Antibody Fv design against a bacterial YolD-like family protein

The target is a bacterial YolD-like family protein (residues unprefixed): MSDAIKGVRAKIRWKPTSAMHHLQKRKSRGHLPPDATLEDYEKIILKVLSDKSAQVYRYWYNRVPYVTVIAVVQNKQWLVMFNYDGIMESCFVLERPQQYLAKPGFEWIGFLREVDNEL

The starting Fv (heavy chain H:, light chain L:, each numbered sequentially): VH: QVQLVQSGAEVKKPGASVKVSCRASGYTFRRSFISWVRQAPGQGLEWMGWIRVSDGDTDYSQKLQGRVTMTTDTSTNTVYMELRTLQSDDTAVYYCARYPLVTTSSGSYIWKFVWGQGTTVTVSS VL: DVVMTQSPLSLPVTLGQPASISCRSSQSLLFPPPNSTPNWFQQGPGQSPRRLIYKASIRDSGVPDRFSGSGSGTDFTLKISRVEAEDVGVYYCMQRSQYPLTFGGGTKVEIK

Folding the sequences together gives this model.
Amino acid sequence: MSDAIKGVRAKIRWKPTSAMHHLQKRKSRGHLPPDATLEDYEKIILKVLSDKSAQVYRYWYNRVPYVTVIAVVQNKQWLVMFNYDGIMESCFVLERPQQYLAKPGFEWIGFLREVDNEL
Amino acid sequence: QVQLVQSGAEVKKPGASVKVSCRASGYTFRRSFISWVRQAPGQGLEWMGWIRVSDGDTDYSQKLQGRVTMTTDTSTNTVYMELRTLQSDDTAVYYCARYPLVTTSSGSYIWKFVWGQGTTVTVSS
Amino acid sequence: DVVMTQSPLSLPVTLGQPASISCRSSQSLLFPPPNSTPNWFQQGPGQSPRRLIYKASIRDSGVPDRFSGSGSGTDFTLKISRVEAEDVGVYYCMQRSQYPLTFGGGTKVEIK
Repeated sequence: MSDAIKGVRAKIRWKPTSAMHHLQKRKSRGHLPPDATLEDYEKIILKVLSDKSAQVYRYWYNRVPYVTVIAVVQNKQWLVMFNYDGIMESCFVLERPQQYLAKPGFEWIGFLREVDNEL
Repeated sequence: QVQLVQSGAEVKKPGASVKVSCRASGYTFRRSFISWVRQAPGQGLEWMGWIRVSDGDTDYSQKLQGRVTMTTDTSTNTVYMELRTLQSDDTAVYYCARYPLVTTSSGSYIWKFVWGQGTTVTVSS
Repeated sequence: DVVMTQSPLSLPVTLGQPASISCRSSQSLLFPPPNSTPNWFQQGPGQSPRRLIYKASIRDSGVPDRFSGSGSGTDFTLKISRVEAEDVGVYYCMQRSQYPLTFGGGTKVEIK
């Protein structure tokens, strides 16, 4: 878990064509302004992954584990999700974080400062 | 099998400093963080701060910011907490604690709390 | 900071009777779930604290089943179904929802 977090923080890696698809989805949802660049989007990811108070979850989907990190950036609750190889899965605004994180498969681990050191 | 062993009791005068040691036994020391918590006589527990062993990164409580310094010595598996400009209300038992992350048999993560035995610091004139 | 308020501060109990300790947070601990949850610690005389309950309701290893935790949001309770002599000590709730970690003021359980 910690290695994947450190890996994404060092270099954000996307599946082919995934980065632009996610960027456009964030703009269409109003999570980012219409003129936001990929650089703007990736700055949010890095801010979440550098917030010592960010919340860390493990998320299981179809028996595949994902690392999920959640923090407030610019008064919005952002979620960053990537696999254990450090490849990005998603990054979006949680509008209903209590409802979303109550879904099956989420396991709260701890704060980023704790997880980043122990795992 | 992880144990935290603290240095012995100390008696100090107001204005002095105290440096309490916390020695970890076990091979995971570099992969942990150590919290310090104090307890004044007849009072509750007060979180003082935290140090990440791997890089020495610290967070201190706002109340103690400027008076407390936490350091590590990886060659002896020891964390130090120094409290400066002591006053009588700094009289307390000082605990170090860690909470390593472990995996249960079901594959879940849990944090286990491990506490040191405590170090009594008395500040009196 | 999240303020944790315990009540009562002192709880004299008759042996074999139930005890109930309340802990209230200054902010909702529902987010993020399922960590909307205090830890509960027990501290016997002259001893280091020992964790009893984590995630509001899960007993730590070796904790007797007479201890139970409940609550959500801002209101949390530790119950002892039948107080025994070894249960004497001070009980603390602690929130882990955000830093700094903060403790309740403690509840002293004693046999009357």

All structures and outcomes here are computed predictions, and none has been measured.

1. Following H:Phe33→Leu and H:Tyr99→Phe, the complex is predicted to be less stable, so the starting sequence remains the working design. H:Phe33 in CDR-H1 lies against target Glu114 and Glu118, which H:Tyr99 in CDR-H3 only grazes. The candidate has no reliable pose, so the loss cannot be traced to either replacement.

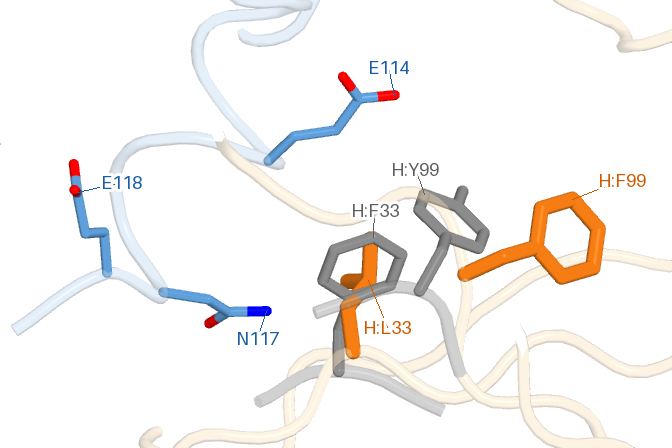
H:Phe33→Leu and H:Tyr99→Phe near Glu114, Asn117 and Glu118, with old side chains gray, new ones orange and target residues blue. Throughout, dashed lines are the polar contacts of just the one model drawn; only those that persist from model to model count as bonds in the text.

2. Pairing H:Tyr99→Phe with L:Asn35→His worsens predicted binding, and the pair is dropped. L:Asn35 in CDR-L1 rests on Trp108, in a target strand. The model again cannot place the candidate, leaving the histidine's contacts unknown.

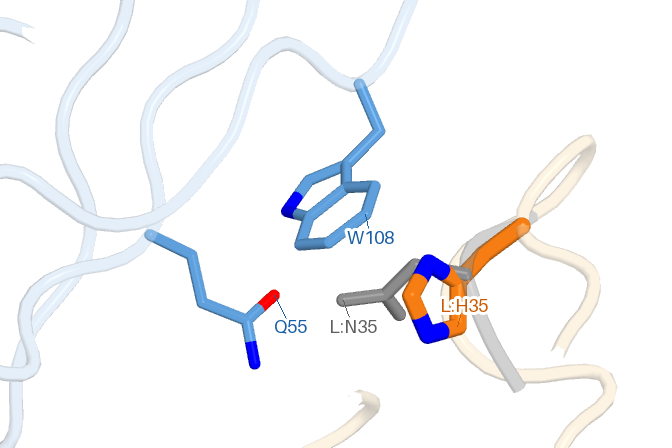
L:Asn35→His with Gln55 and Trp108.

3. For H:Asp55→Asn, H:Tyr99→Phe and H:Pro100→Thr, predicted binding improves, and all three enter the working design. H:55 in CDR-H2 has no steady contact either way. H:Phe99 just brushes Glu114, while H:100 and H:Trp111 lose touch with Glu118. The contacts do not explain the gain, but phenylalanine at H:99 is evidently acceptable in this company.

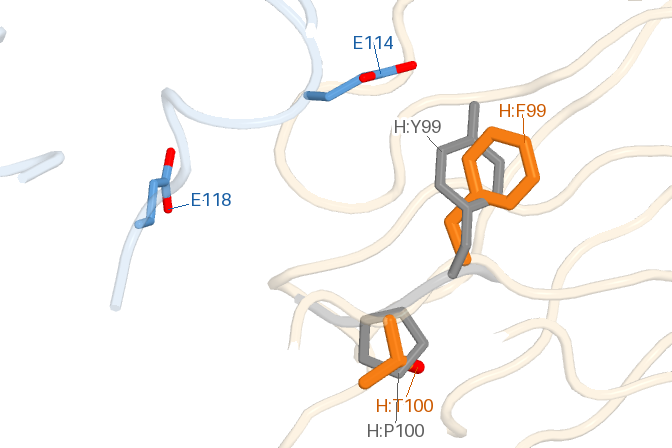
H:Tyr99→Phe and H:Pro100→Thr with Glu114 and Glu118.

4. With H:Phe99→Asp and L:Leu30→Ser, the binder is predicted to hold the target less firmly, and neither is kept. The old side chains only skim Glu114 and Gln98, respectively. No dependable pose emerges, though a carboxylate near Glu114 could be repelled, and removing two hydrophobic side chains might loosen the loops.

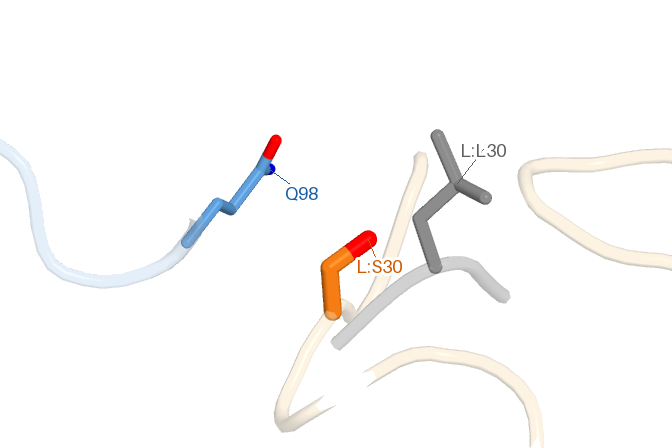
L:Leu30→Ser with Gln98.

5. Should H:Phe33→Leu, H:Thr104→Asp, L:Phe31→Ile and L:Asn35→His be adopted, the target is expected to be held more tightly, so all four are carried forward. L:31 leaves Gln55, Pro97, Gln98 and Leu101 for Trp108, which L:His35 also grazes, and L:Pro32 gains a backbone hydrogen bond to Tyr57. H:Leu33 keeps Glu114 but releases Arg113, while H:Asp104 makes no steady contact. A reseated CDR-L1 may be the benefit, though no replacement is isolated. Two of these appeared in weaker candidates, so context matters.

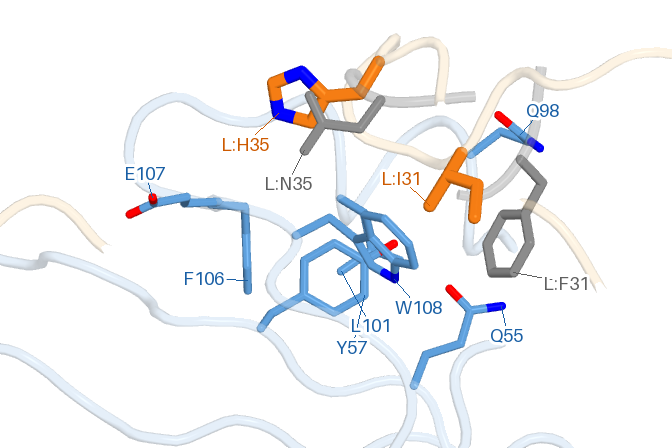
L:Phe31→Ile and L:Asn35→His among Gln55, Tyr57, Gln98, Leu101 and Trp108.

6. With H:Gly107→Glu, H:Tyr109→Asn, L:Arg96→Asn and L:Tyr99→Lys in place, predicted binding is far weaker than for the working design, which stands. In CDR-H3, the H:Gly107 backbone bonds to Arg58, and H:Tyr109 covers Met1, Arg58 and Ile109. In CDR-L3, L:Arg96 forms a salt bridge with Glu114, while L:Tyr99 hydrogen-bonds to it and lies against Phe111 and Arg113. The candidate has no trustworthy pose, but stripping two aromatic rings and a charge pair plausibly dismantles the interface's core.

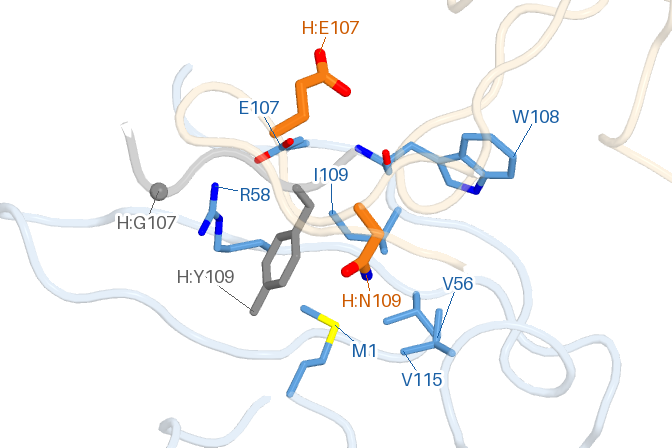
H:Tyr109→Asn and H:Gly107→Glu, laid onto the earlier design's pose, near Arg58, Glu107 and Ile109.

7. Following L:Ile31→Trp and L:Thr37→Leu, the modelled complex is less stable, and both are discarded. Each original CDR-L1 residue touches Trp108, and neither successor does. The indole instead reaches Pro97, Gln98 and Leu101, much as phenylalanine did, and the backbone bond to Tyr57 passes from L:Pro32 to L:Pro33. A large ring at L:31 may seat the loop less well.

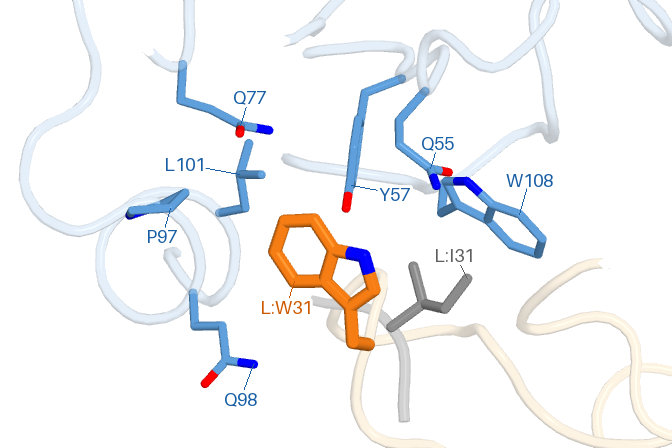
L:Ile31→Trp with Tyr57, Pro97, Gln98, Leu101 and Trp108.

8. Under H:Ser54→Thr and H:Gly107→Ala, predicted binding holds, and the working design is unchanged. H:54 in CDR-H2 still bonds to the Asn117 backbone, and the H:107 backbone still bonds to Arg58, although L:Lys55 loses its bond to Trp108. Both sites appear to have room for an added methyl group.

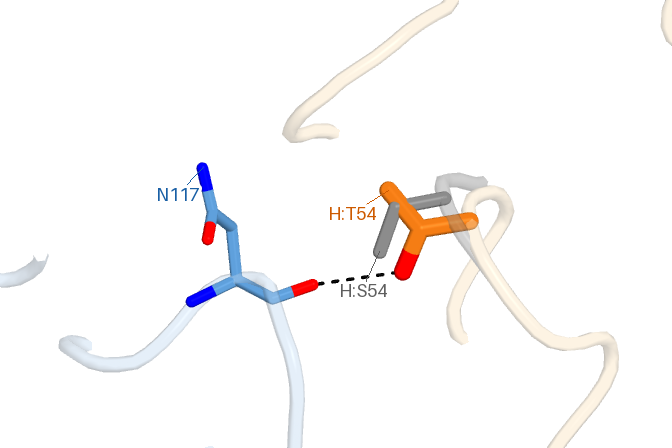
H:Ser54→Thr with Asn117.

9. The takeaway for H:Leu101→Ile and H:Phe113→Trp is that predicted binding improves, and both join the working design. In CDR-H3, H:101 trades Ile109 and Val115 for Glu118 and Leu119 at the target's C-terminus. H:Tyr109 gains a backbone bond to Glu107 while losing Met1 and Tyr84. The branched isoleucine may fit the tail better, but H:Trp113, which has no steady target contact, could contribute by bracing the loop.

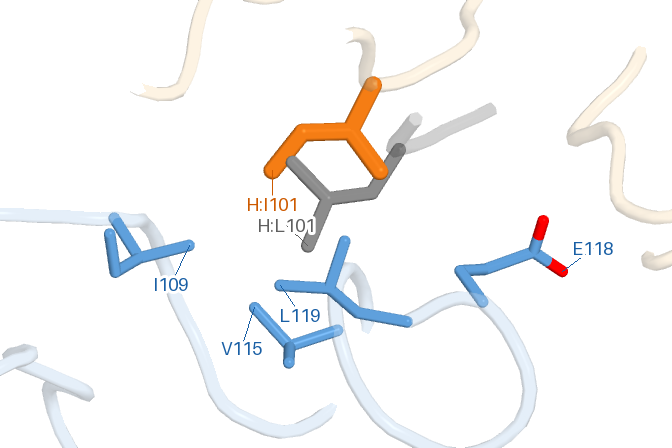
H:Leu101→Ile with Ile109, Val115, Glu118 and Leu119.

10. With H:Arg52→Tyr, H:Asn55→Tyr, L:Pro32→Tyr and L:Pro33→Lys, the binder is expected to grip less firmly, and the set is dropped. H:Arg52 in CDR-H2 bonds to the backbones of Arg113 and Asp116 and forms a salt bridge with Glu118, whereas tyrosine engages only Arg113. L:Tyr32 loses the Tyr57 bond, L:Lys33 abandons Tyr57 and Leu101, and H:Tyr55 finds no steady partner. Losses on either chain could be responsible.

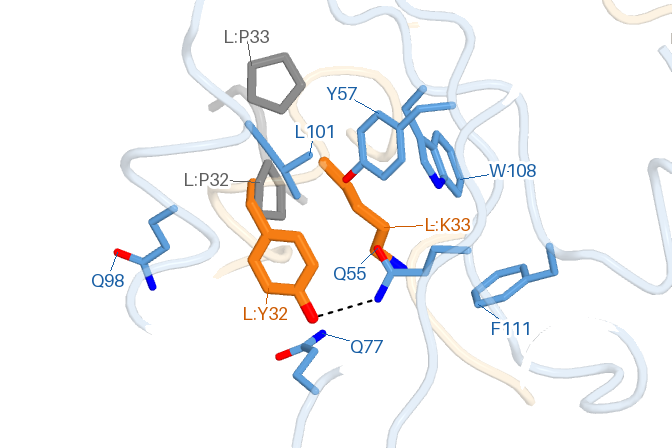
L:Pro32→Tyr and L:Pro33→Lys near Tyr57, Gln98 and Leu101.

11. Should H:Arg52→Tyr, H:Ser108→Glu and L:Ile31→Tyr be adopted, the target is predicted to be held more weakly, so none is retained. H:Tyr52 touches Arg113 and Asn117 but again cannot replace arginine's salt bridge. H:Glu108 in CDR-H3 brings negative charge close to Glu107, and L:Tyr31 leaves Trp108 for Gln98, echoing the other aromatics there. Each is a plausible cost.

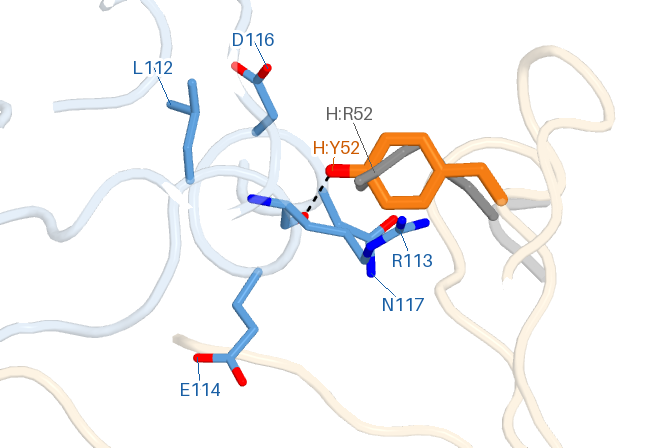
H:Arg52→Tyr near Arg113, Asp116 and Asn117, with the old binder laid onto the new pose.

12. With H:Ser32→Asp and L:Pro33→His in place, predicted binding is about the same as for the working design, which stays. H:32 in CDR-H1 loses its backbone bond to Glu118, L:His33 only skims Tyr57 and Gln98, and L:Pro32 loses its Tyr57 bond. New hydrogen bonds from H:Thr100 to Glu118 and from H:Arg52 to the Glu114 backbone may compensate.

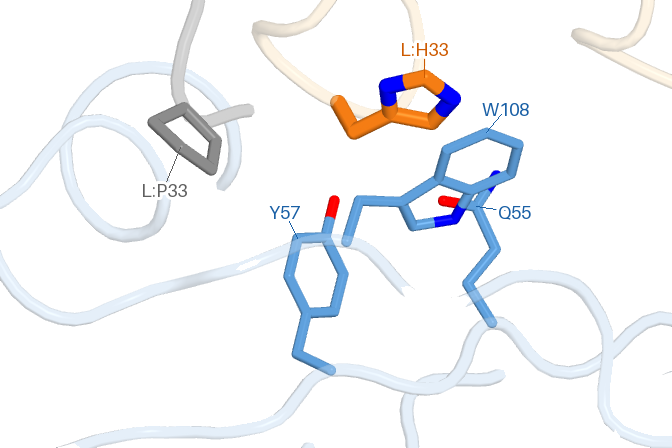
L:Pro33→His near Gln55, Tyr57 and Trp108, with the old binder laid onto the new pose.

13. Following H:Leu33→Ile and L:Pro32→Ser, the computed complex is less stable, and both are set aside. H:Ile33 keeps Glu114 but loses Glu118. L:Ser32 retains Leu101 while giving up Gln98 and the Tyr57 bond, and neighbouring L:Pro33 also leaves Tyr57. Proline's rigidity may help hold this turn in shape.

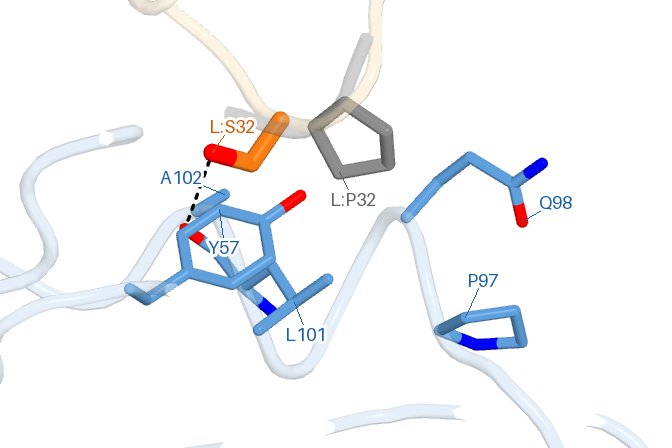
L:Pro32→Ser with Tyr57, Gln98 and Leu101.

14. For H:Leu33→Ile, H:Tyr109→Val and L:Pro32→Tyr, predicted binding worsens, and the working design stands. H:Val109 keeps only Ile109, forfeiting Arg58, Leu119 and the backbone bond to Glu107, probably because it lacks the ring's reach. H:Ile33 again misses Glu118. L:Tyr32 adds Pro97 and a hydrogen bond to Gln77 but loses the Tyr57 bond.

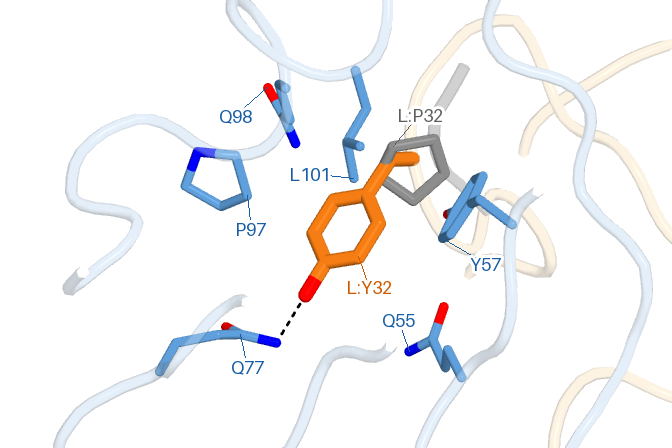
L:Pro32→Tyr with Tyr57, Gln77, Pro97, Gln98 and Leu101.

15. With L:Pro33→Val and L:Pro38→Leu, the binder is predicted to hold the target more firmly, and both are kept. L:Val33 takes over the backbone bond to Tyr57 and nestles against Gln98 and Leu101, while L:Pro32 replaces L:Ile31 on Trp108. A compact hydrophobic residue may suit this patch better than lysine or histidine, which made little or no steady contact. L:Leu38 stays off the target but could reshape CDR-L1, so credit remains undivided.

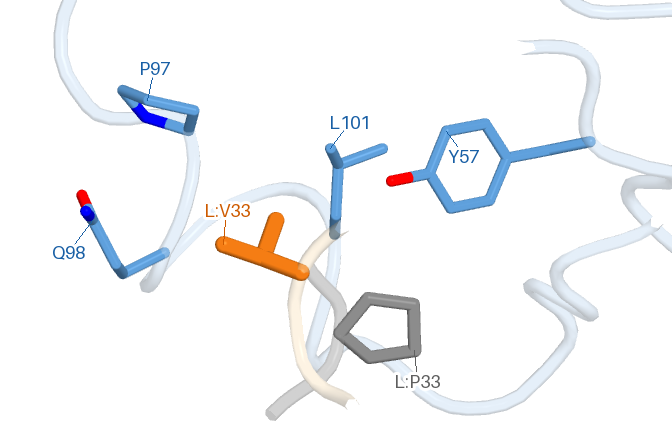
L:Pro33→Val near Tyr57, Pro97, Gln98 and Leu101, with the old binder laid onto the new pose.

Candidate 15 is the best overall, with a confidently modelled interface and predicted binding far stronger than at the start: VH: QVQLVQSGAEVKKPGASVKVSCRASGYTFRRSLISWVRQAPGQGLEWMGWIRVSNGDTDYSQKLQGRVTMTTDTSTNTVYMELRTLQSDDTAVYYCARFTIVTDSSGSYIWKWVWGQGTTVTVSS VL: DVVMTQSPLSLPVTLGQPASISCRSSQSLLIPVPHSTLNWFQQGPGQSPRRLIYKASIRDSGVPDRFSGSGSGTDFTLKISRVEAEDVGVYYCMQRSQYPLTFGGGTKVEIK

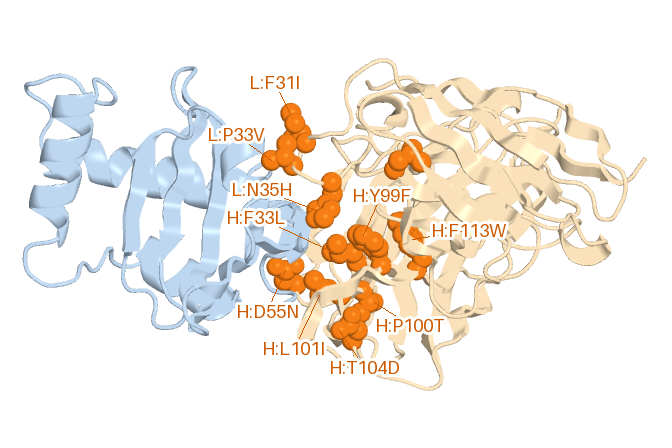
The final complex, target pale blue and binder pale orange, with side chains that differ from the start as orange spheres.

The predictions favor complementary charges along the target's C-terminal helix and tail: H:Asp59 opposite Arg113, L:Arg96 opposite Glu114, and H:Arg52 opposite Glu118. Aromatic residues surround these pairs, with H:Trp50 and L:Tyr99 on Arg113, H:Trp111 on Glu114, and H:Tyr109 spanning Arg58, Ile109 and Leu119. Medium aliphatic side chains, H:Leu33 and H:Ile101, fill in against Glu114 and the tail. In CDR-L1, the favored arrangement is compact and hydrophobic, with L:Pro32 on Trp108 and L:Val33 against Leu101 and bonded through its backbone to Tyr57.

Since replacements always came in groups, the cautions are inferences. The predictions disfavor candidates that remove H:Arg52, L:Pro32 or the CDR-L3 partners of Glu114, shrink H:Tyr109, put aromatic bulk at L:31, or bring acidic side chains close to Glu107 or Glu114.